Side-chain substitutions in a minibinder against a STAS domain

The target was a STAS domain-containing protein from the Bacteroidota/Chlorobiota group. Its binding site lay mainly on helical segments spanning Ser55 to Lys70 and Leu87 to Val96, with neighbouring loop residues, and offered both hydrocarbon and polar side chains.

Target sequence: MMVSHQNAKAASIQLGTNVLGGADAVEFSTLVRELGDKGVTTLVIDMSNVQIMNSSGLGMLVASLSTMRKFGGTVKFAAVPEKVQTLLTMTHLNSVFQMYPTTQEALDSQ

Starting binder sequence: DDDDDERLYRTIKEIKEKVREKGEEELEILVDILRMQYAAIMFLRNDPEYRPDYKKIKKHAKKLAKKLKKALK

The predicted pose of the binder on its target:
């Protein structure tokens, strides 16, 4: 996972190839909370490298929305692969997350 | 409510075990979808902003669970 700061209130996290939960979910949740503590209110999840996602991986992403909401912020998705877009539609989560073609477009959005 | 969500959890657990015993790939995919829906409702259920999404996702999860139970008879 790679973190980039656009500014004091906006950051992005680039996910790895396998989003399967486990130890990665603990690391991810800690990182999201730390970003919120530092004042980040727009978190972009960059999925350009994602190849595999399971239910635990999706759960950690929904948990990140819950965490950011507690800090008065939100979570946006960027570069979502077709397989993950289908998964979001099949789970009826496609209306919960705003999706953008690129991380920069997500960061530039209102 | 919490009781309704607990019943859904137990139902999903039962379905998962039966589908694993059959080993049918298509049914296993549907179980994965059902488990993802359940994970989502557990994180959304206490957020007023996402209450409509929580209700919609839960309704679809219950419908899928019912379909899977019929297919496993």
């Amino acid at each position: 996972m790679m973190v980039s700061h656009q500014n004091a209130k906006a950051a992005s996290i680039q996910l790895g190839t396998n989003v399967l939960g486990g130890a990665d979910a603990v690391e991810f949740s800690t990182l999201v909370r730390e970003l919120g503590d530092k004042g980040v209110t727009t978190l972009v999840i960059d999925m350009s490298n994602v190849q595999i996602m399971n239910s635990s991986g999706l759960g950690m992403l929904v948990a990140s929305l819950s965490t950011m909401r507690k800090f008065g912020g939100t979570v946006k998705f960027a570069a979502v692969p077709e397989k993950v877009q289908t998964l979001l539609t099949m789970t009826h989560l496609n209306s919960v997350f705003q999706m953008y073609p690129t991380t920069q477009e997500a960061l530039d959005s209102q | 409510d919490d009781d309704d969500d607990e019943r859904l959890y137990r139902t999903i657990k039962e379905i998962k075990e039966k589908v694993r015993e059959k080993g049918e790939e298509e049914l296993e995919i549907l179980v994965d979808i059902l488990r993802m829906q359940y994970a989502a409702i557990m994180f959304l259920r206490n957020d007023p902003e996402y209450r409509p999404d929580y209700k919609k996702i839960k309704k679809h999860a219950k419908k899928l669970a019912k379909k899977l139970k019929k297919a496993l008879k």

The 73-residue binder faced this site with its second helix, its third helix and the loop between them. No experiment entered this work; all structures and effects on binding were computed. Each trial altered the best design so far, called the reference, and was compared with it. Substitutions were always in the binder.

Trial 1. With isoleucine in place of Leu44, the predicted hold on the target was looser than that of the reference. Leu44, in the second helix, had rested against target Val62, but the variant could not be placed reliably. Isoleucine branches next to the backbone, which may have suited this helical position poorly despite its similar size. Leucine stayed.

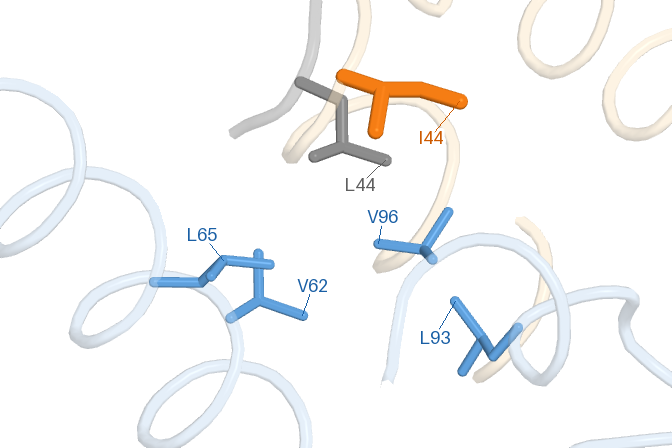
Isoleucine in place of Leu44 near target Val62, Leu65, Leu93 and Val96, with the old side chain gray, the new one orange and target residues blue. In every panel, a dashed line is a polar contact in that particular model; the text goes by what most predictions agree on, which may be fewer bonds.

Trial 2. Glutamate in place of Asp53 and valine in place of Ile57, both in the third helix, left predicted binding about as it was. Glu53 still touched target Val96 but lost the hydrogen bond to Ser95, while the smaller Val57 still reached target His92 and Leu93. Binder Tyr50 lost contact with target Arg69. These losses apparently mattered little, and the reference was unchanged.

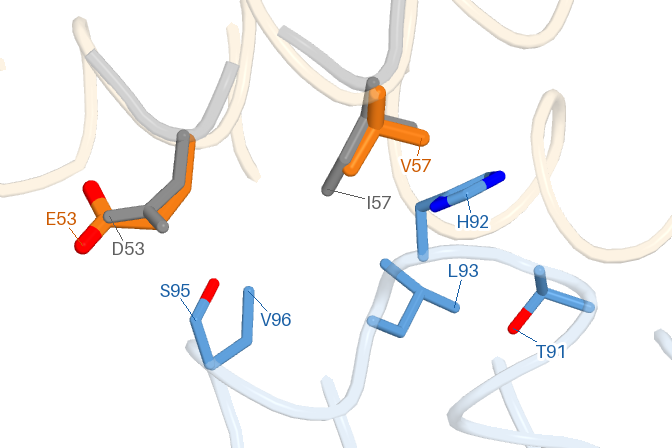
Glutamate in place of Asp53 and valine in place of Ile57, with target His92, Leu93, Ser95 and Val96.

Trial 3. The variant with glutamate in place of Asp32 and valine in place of Ile33 was predicted to perform better than the reference. In the second helix, Asp32 had only grazed target Ser55, whereas the longer glutamate hydrogen-bonded to its backbone. Val33 kept the contact with target Met90 and added Thr91. Binder Asp47 gained a hydrogen bond to target Ser66, although Tyr50 again left Arg69. Either substitution could have supplied the benefit, and both were carried forward.

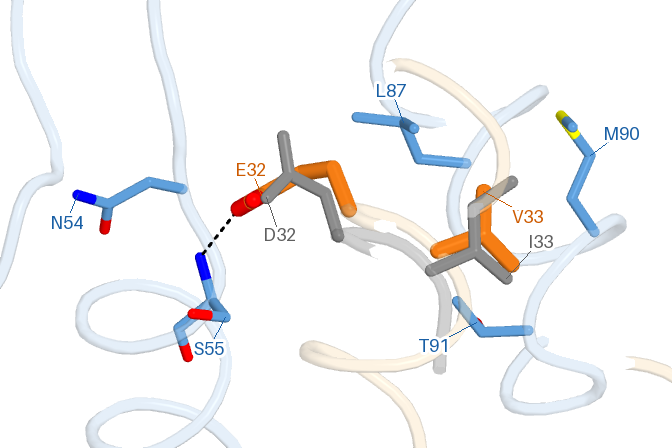
Glutamate in place of Asp32 and valine in place of Ile33, with target Ser55, Met90 and Thr91.

Trial 4. With glutamate in place of Phe43, predicted binding improved greatly. Both side chains lay against target Gly59, Val62 and Ala63, so the contacts did not explain the gain. Possibly the flexible glutamate covered this shallow patch with its methylene groups while leaving its charge in water, and fitted more easily than a rigid ring. This variant became the reference.

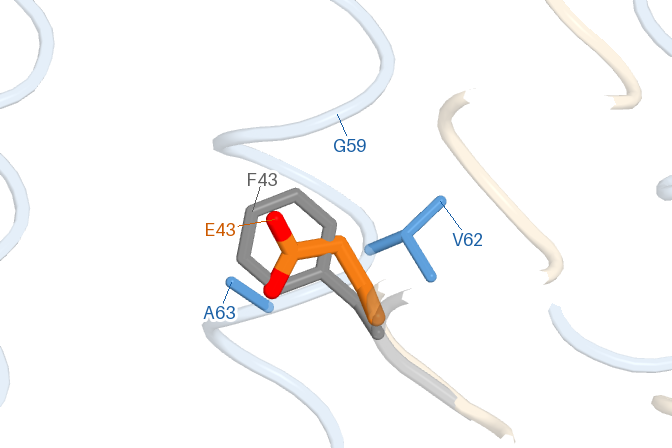
Glutamate in place of Phe43, with target Gly59, Val62 and Ala63.

Trial 5. With isoleucine in place of both Leu30 and Val33, and glutamine in place of Ala40, the predicted hold was far looser, and no dependable pose emerged. In the reference, Leu30 had brushed target Met90, Val33 had met Met90 and Thr91, and Ala40 had sat against Val62 and Leu93. Since the starting design accommodated Ile33, suspicion fell more on the larger, polar glutamine in a hydrophobic spot, but it was not tested alone. None was retained.

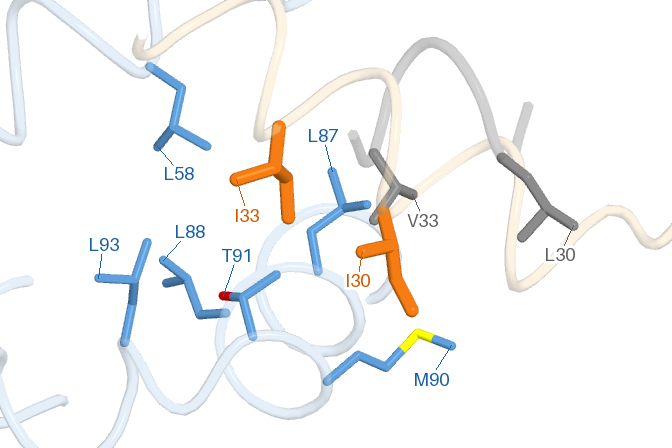
Isoleucine in place of Leu30 and Val33, with target Leu87, Met90, Thr91 and Leu93.

Trial 6. Serine in place of Asp1, arginine in place of Lys56 and tyrosine in place of His60 together strengthened predicted binding. Position 1 made no lasting contact in either form. In the third helix, Arg56 preserved lysine's hydrogen bond to target Ser95 and added one to the backbone of His92, as its branched guanidinium group allows. Tyr60 lay against target His92, as histidine had. The added bond was a plausible but unproven cause, and all three substitutions entered the reference.

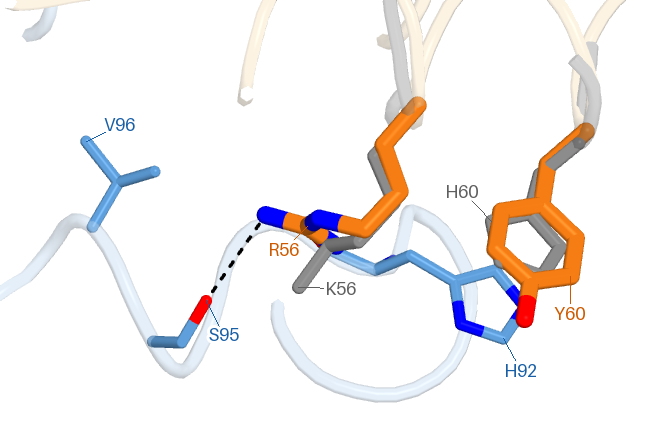
Arginine in place of Lys56 and tyrosine in place of His60, with target His92, Ser95 and Val96.

Trial 7. The variant with phenylalanine in place of Leu30 and aspartate in place of Glu43 performed far worse in the prediction. Phe30 made fuller contact with target Met90. Asp43 hydrogen-bonded to the backbone of target Ala63 but no longer covered Gly59. Despite other new contacts, the binder lost those of Ala39 with Ser55 and Leu44 with Val62, along with the bond from Asp47 to Ser66. This suggested a shifted second helix, and the pair was dropped.

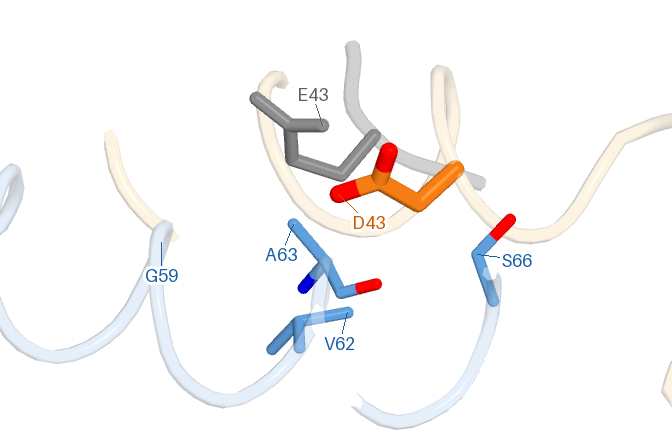
Aspartate in place of Glu43, with target Gly59, Val62, Ala63 and Ser66.

Trial 8. With asparagine in place of Glu32 and tyrosine in place of Glu49, predicted binding held. Asn32 lost the bond to the target's Ser55 backbone, and binder Met36 lost contact with Thr91. In the loop, Tyr49 lay against target Arg69 as glutamate had. Neither that bond nor a negative charge at 49 seemed essential, although opposing effects could have cancelled. The reference stood.

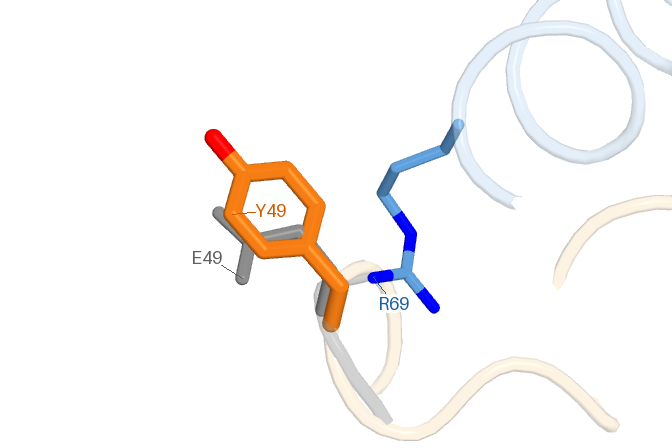
Tyrosine in place of Glu49, with target Arg69.

Trial 9. With arginine in place of Glu43, lysine in place of Glu49 and leucine in place of Ile57, the modelled hold was much looser. The contacts changed little: Arg43 covered the same patch, Lys49 remained beside target Arg69, and Leu57 touched His92 as well as Leu93. Two acidic side chains had become basic, however, so repulsion from target Arg69 and nearby Lys70 was a reasonable inference. The variant was discarded.

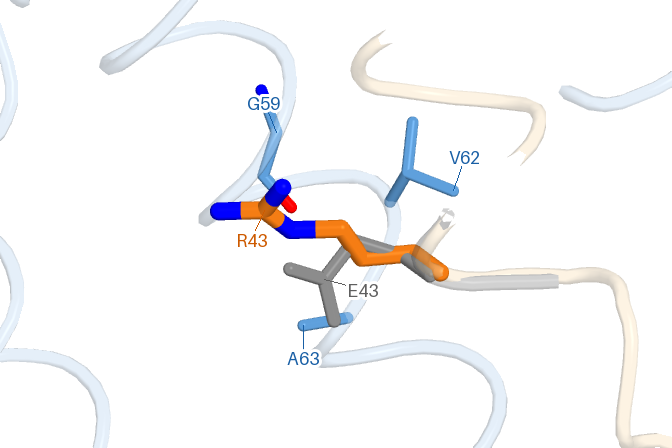
Arginine in place of Glu43, with target Gly59, Val62 and Ala63.

Trial 10. Serine in place of Met36, isoleucine in place of Ala39 and aspartate in place of Glu49 greatly weakened predicted binding. Met36 had reached from the second helix to target Asn54, Ser55, Leu58, Leu87 and Thr91; serine touched only Ser55. Ile39 met target Gly59 instead of Ser55, and binder Glu43 and Leu44 lost Gly59 and Val62, respectively. A salt bridge from Asp49 to target Arg69 did not compensate. Losing methionine's hydrophobic packing was the likeliest cause, though not an isolated one, and none was kept.

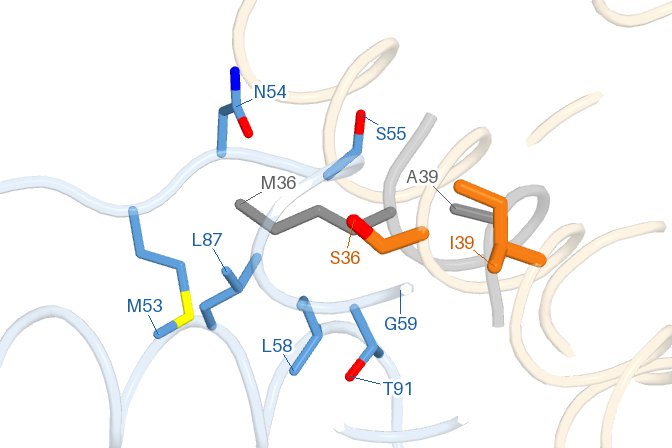
Serine in place of Met36 and isoleucine in place of Ala39, with target Ser55, Leu58, Gly59, Leu87 and Thr91.

Trial 11. The variant with only aspartate in place of Glu43 was predicted to perform far worse than the reference. Asp43 kept target Val62 and Ala63 but traded Gly59 for Ser66. Binder Ala39, Leu44 and Asp47 suffered the same losses as in trial 7, despite gains in the loop and third helix. The charge was unchanged, so the shorter reach of aspartate, or its weaker preference for helices, probably mattered. Glutamate remained.

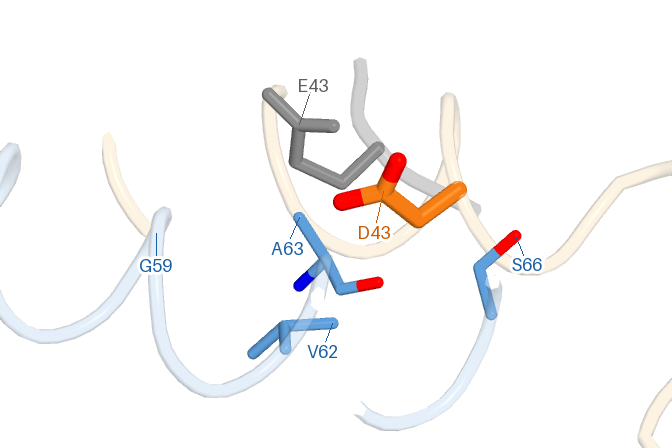
Aspartate in place of Glu43, with target Gly59, Val62, Ala63 and Ser66.

Trial 12. With aspartate in place of Glu32, tyrosine in place of Ala39 and glutamine in place of Asp53, predicted binding worsened sharply. Gln53 gained a bond to the backbone of target Ser95, but Asp32 merely grazed Ser55 and Tyr39 found no stable partner. Binder Ala40 and Leu44 left target Val62, and Glu43 left Gly59. The bulky tyrosine may have pushed the second helix away from a surface that alanine had fitted. All three were set aside.

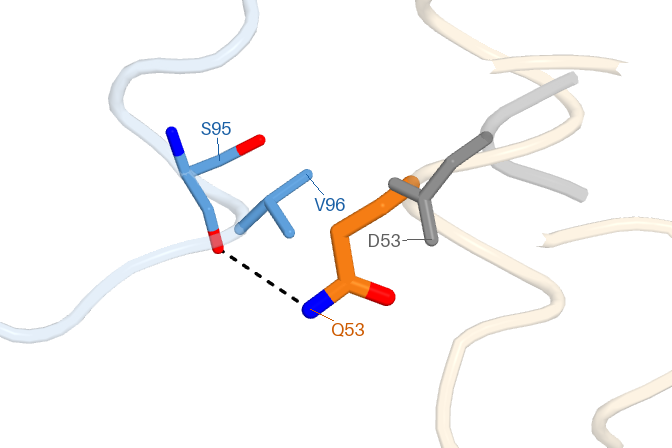
Glutamine in place of Asp53, with target Ser95 and Val96.

Trial 13. With tryptophan in place of Val33 and tyrosine in place of Arg56, the predicted hold was far looser, and the binder's position became uncertain. Tryptophan may have been too large for valine's space beside target Met90 and Thr91, and tyrosine was unlikely to reproduce arginine's bonds to His92 and Ser95. These effects could not be separated, and neither substitution survived.

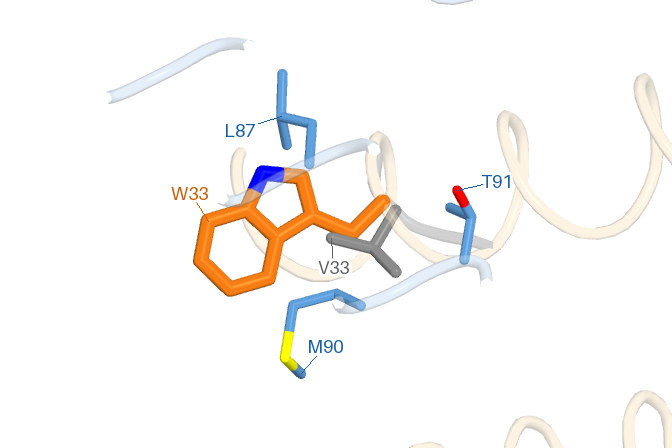
Tryptophan in place of Val33, with target Leu87, Met90 and Thr91.

Trial 14. Glutamate in place of Arg7, leucine in place of Glu32 and phenylalanine in place of Leu44 strengthened predicted binding. Position 7, in the first helix, had no steady contact before or after. Leu32 exchanged the bond to target Ser55 for packing against Asn54 and Leu87. Phe44 reached beyond target Val62 to Leu93 and Val96, while binder Ala40 and Asp53 gave up Val62 and Val96, respectively. Better burial of hydrophobic surface at either position could explain the gain. All three passed into the reference.

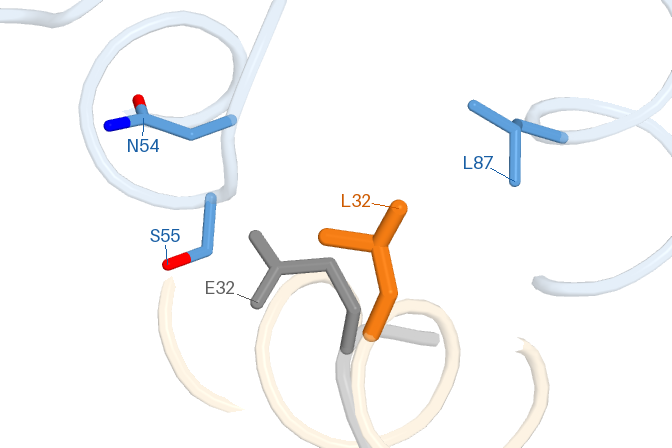
Leucine in place of Glu32, with target Asn54, Ser55 and Leu87.

Trial 15. The variant with alanine in place of Leu32, aspartate in place of Glu43 and lysine in place of Arg56 performed far worse in the model, with no trustworthy pose. Alanine presumably fell short of target Leu87, and lysine had earlier lacked the bond to the His92 backbone. Asp43 had already been costly alone and might have sufficed here. The reference was retained.

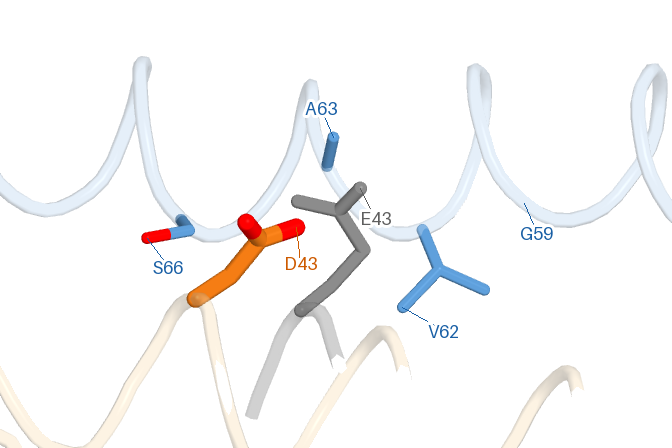
Aspartate in place of Glu43, with target Gly59, Val62, Ala63 and Ser66.

Trial 16. With alanine in place of Leu30, glutamine in place of Glu43 and valine in place of Phe44, predicted binding worsened greatly. None of the new residues kept a steady contact, and binder Leu32 lost target Leu87 while Gln37 lost its bond to the Thr91 backbone. Valine was smaller than phenylalanine and branched like the isoleucine of trial 1, and glutamine lacked glutamate's charge. Either might have unseated the helix. The variant was not adopted.

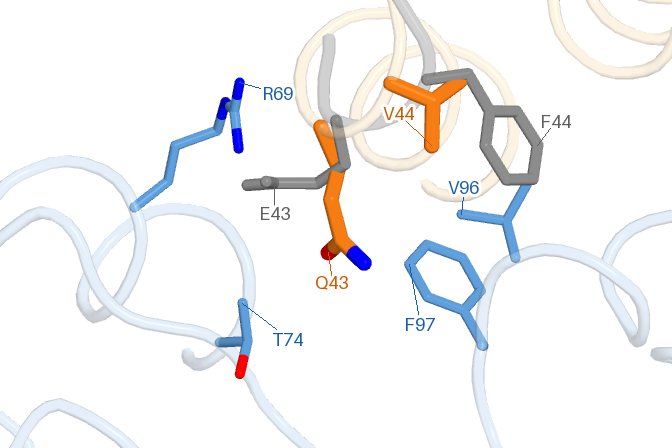
Glutamine in place of Glu43 and valine in place of Phe44, with the reference laid onto the variant's pose near target Arg69, Thr74, Val96 and Phe97.

Trial 17. With aspartate alone in place of Glu43, now beside Phe44, the predicted hold was far looser. Glutamate had covered target Gly59, Val62 and Ala63, whereas this variant had no reliable placement. The substitutions of trial 14 had evidently not made the shorter acid tolerable, and Glu43 stayed.

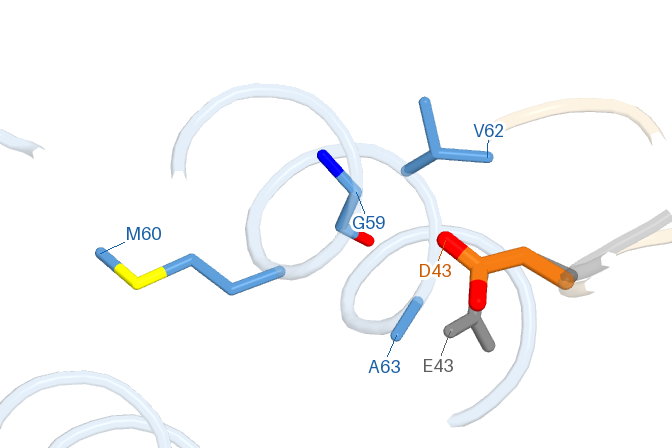
Aspartate in place of Glu43, with the variant laid onto the reference's pose near target Gly59, Met60, Val62 and Ala63.

Trial 18. Glycine in place of Arg35 and proline in place of Tyr50 greatly weakened predicted binding and left the pose unresolved. Arg35 had scarcely touched target Ser55, but glycine could have destabilized the second helix. Proline removed the ring that had lain against target Leu65 and may have distorted the loop. Neither was carried forward.

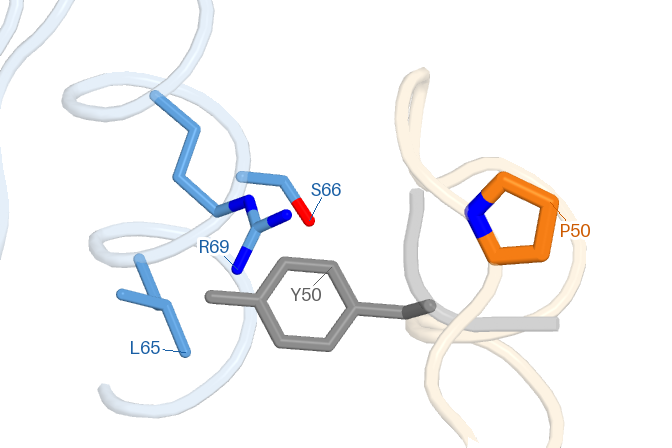
Proline in place of Tyr50, with target Leu65, Ser66 and Arg69.

The best design was therefore that of trial 14, which had a confidently modelled interface and was predicted to bind far better than the start. It differed by Ser1, Glu7, Leu32, Val33, Glu43, Phe44, Arg56 and Tyr60.

Final binder sequence: SDDDDEELYRTIKEIKEKVREKGEEELEILVLVLRMQYAAIMEFRNDPEYRPDYKRIKKYAKKLAKKLKKALK

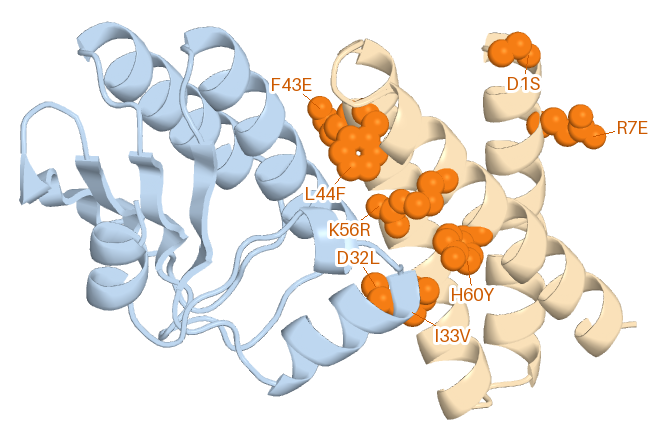
The final complex, with the target pale blue, the binder pale orange and side chains that differ from the start as orange spheres.

The predictions favored a largely hydrophobic face on the binder's second helix. Leu32, Val33 and the long Met36 covered the target around Leu58, Leu87, Met90 and Thr91, while Gln37 bonded to the Thr91 backbone. Small alanines sat at 39 and 40, and Phe44 spanned target Val62, Leu93 and Val96. The clearest preference was for glutamate at 43, over target Gly59, Val62 and Ala63, where single substitutions showed it far ahead of both phenylalanine and aspartate.

Around this core, the favored loop offered Asp47 to target Ser66, glutamate or possibly tyrosine at 49 to Arg69, and Tyr50 to Leu65. The third helix supplied the hydrogen-bonding Arg56 to target His92 and Ser95, with Ile57 and Tyr60 packed around His92.

The predictions argued directly against aspartate at 43 and isoleucine at 44. Less certainly, because these changes came in groups, they favored avoiding positive charge at 43 and 49, bulk at 33, 39 and 40, a short side chain at 36, and glycine at 35 or proline at 50. New polar contacts did not rescue variants that lost the close packing of the second helix.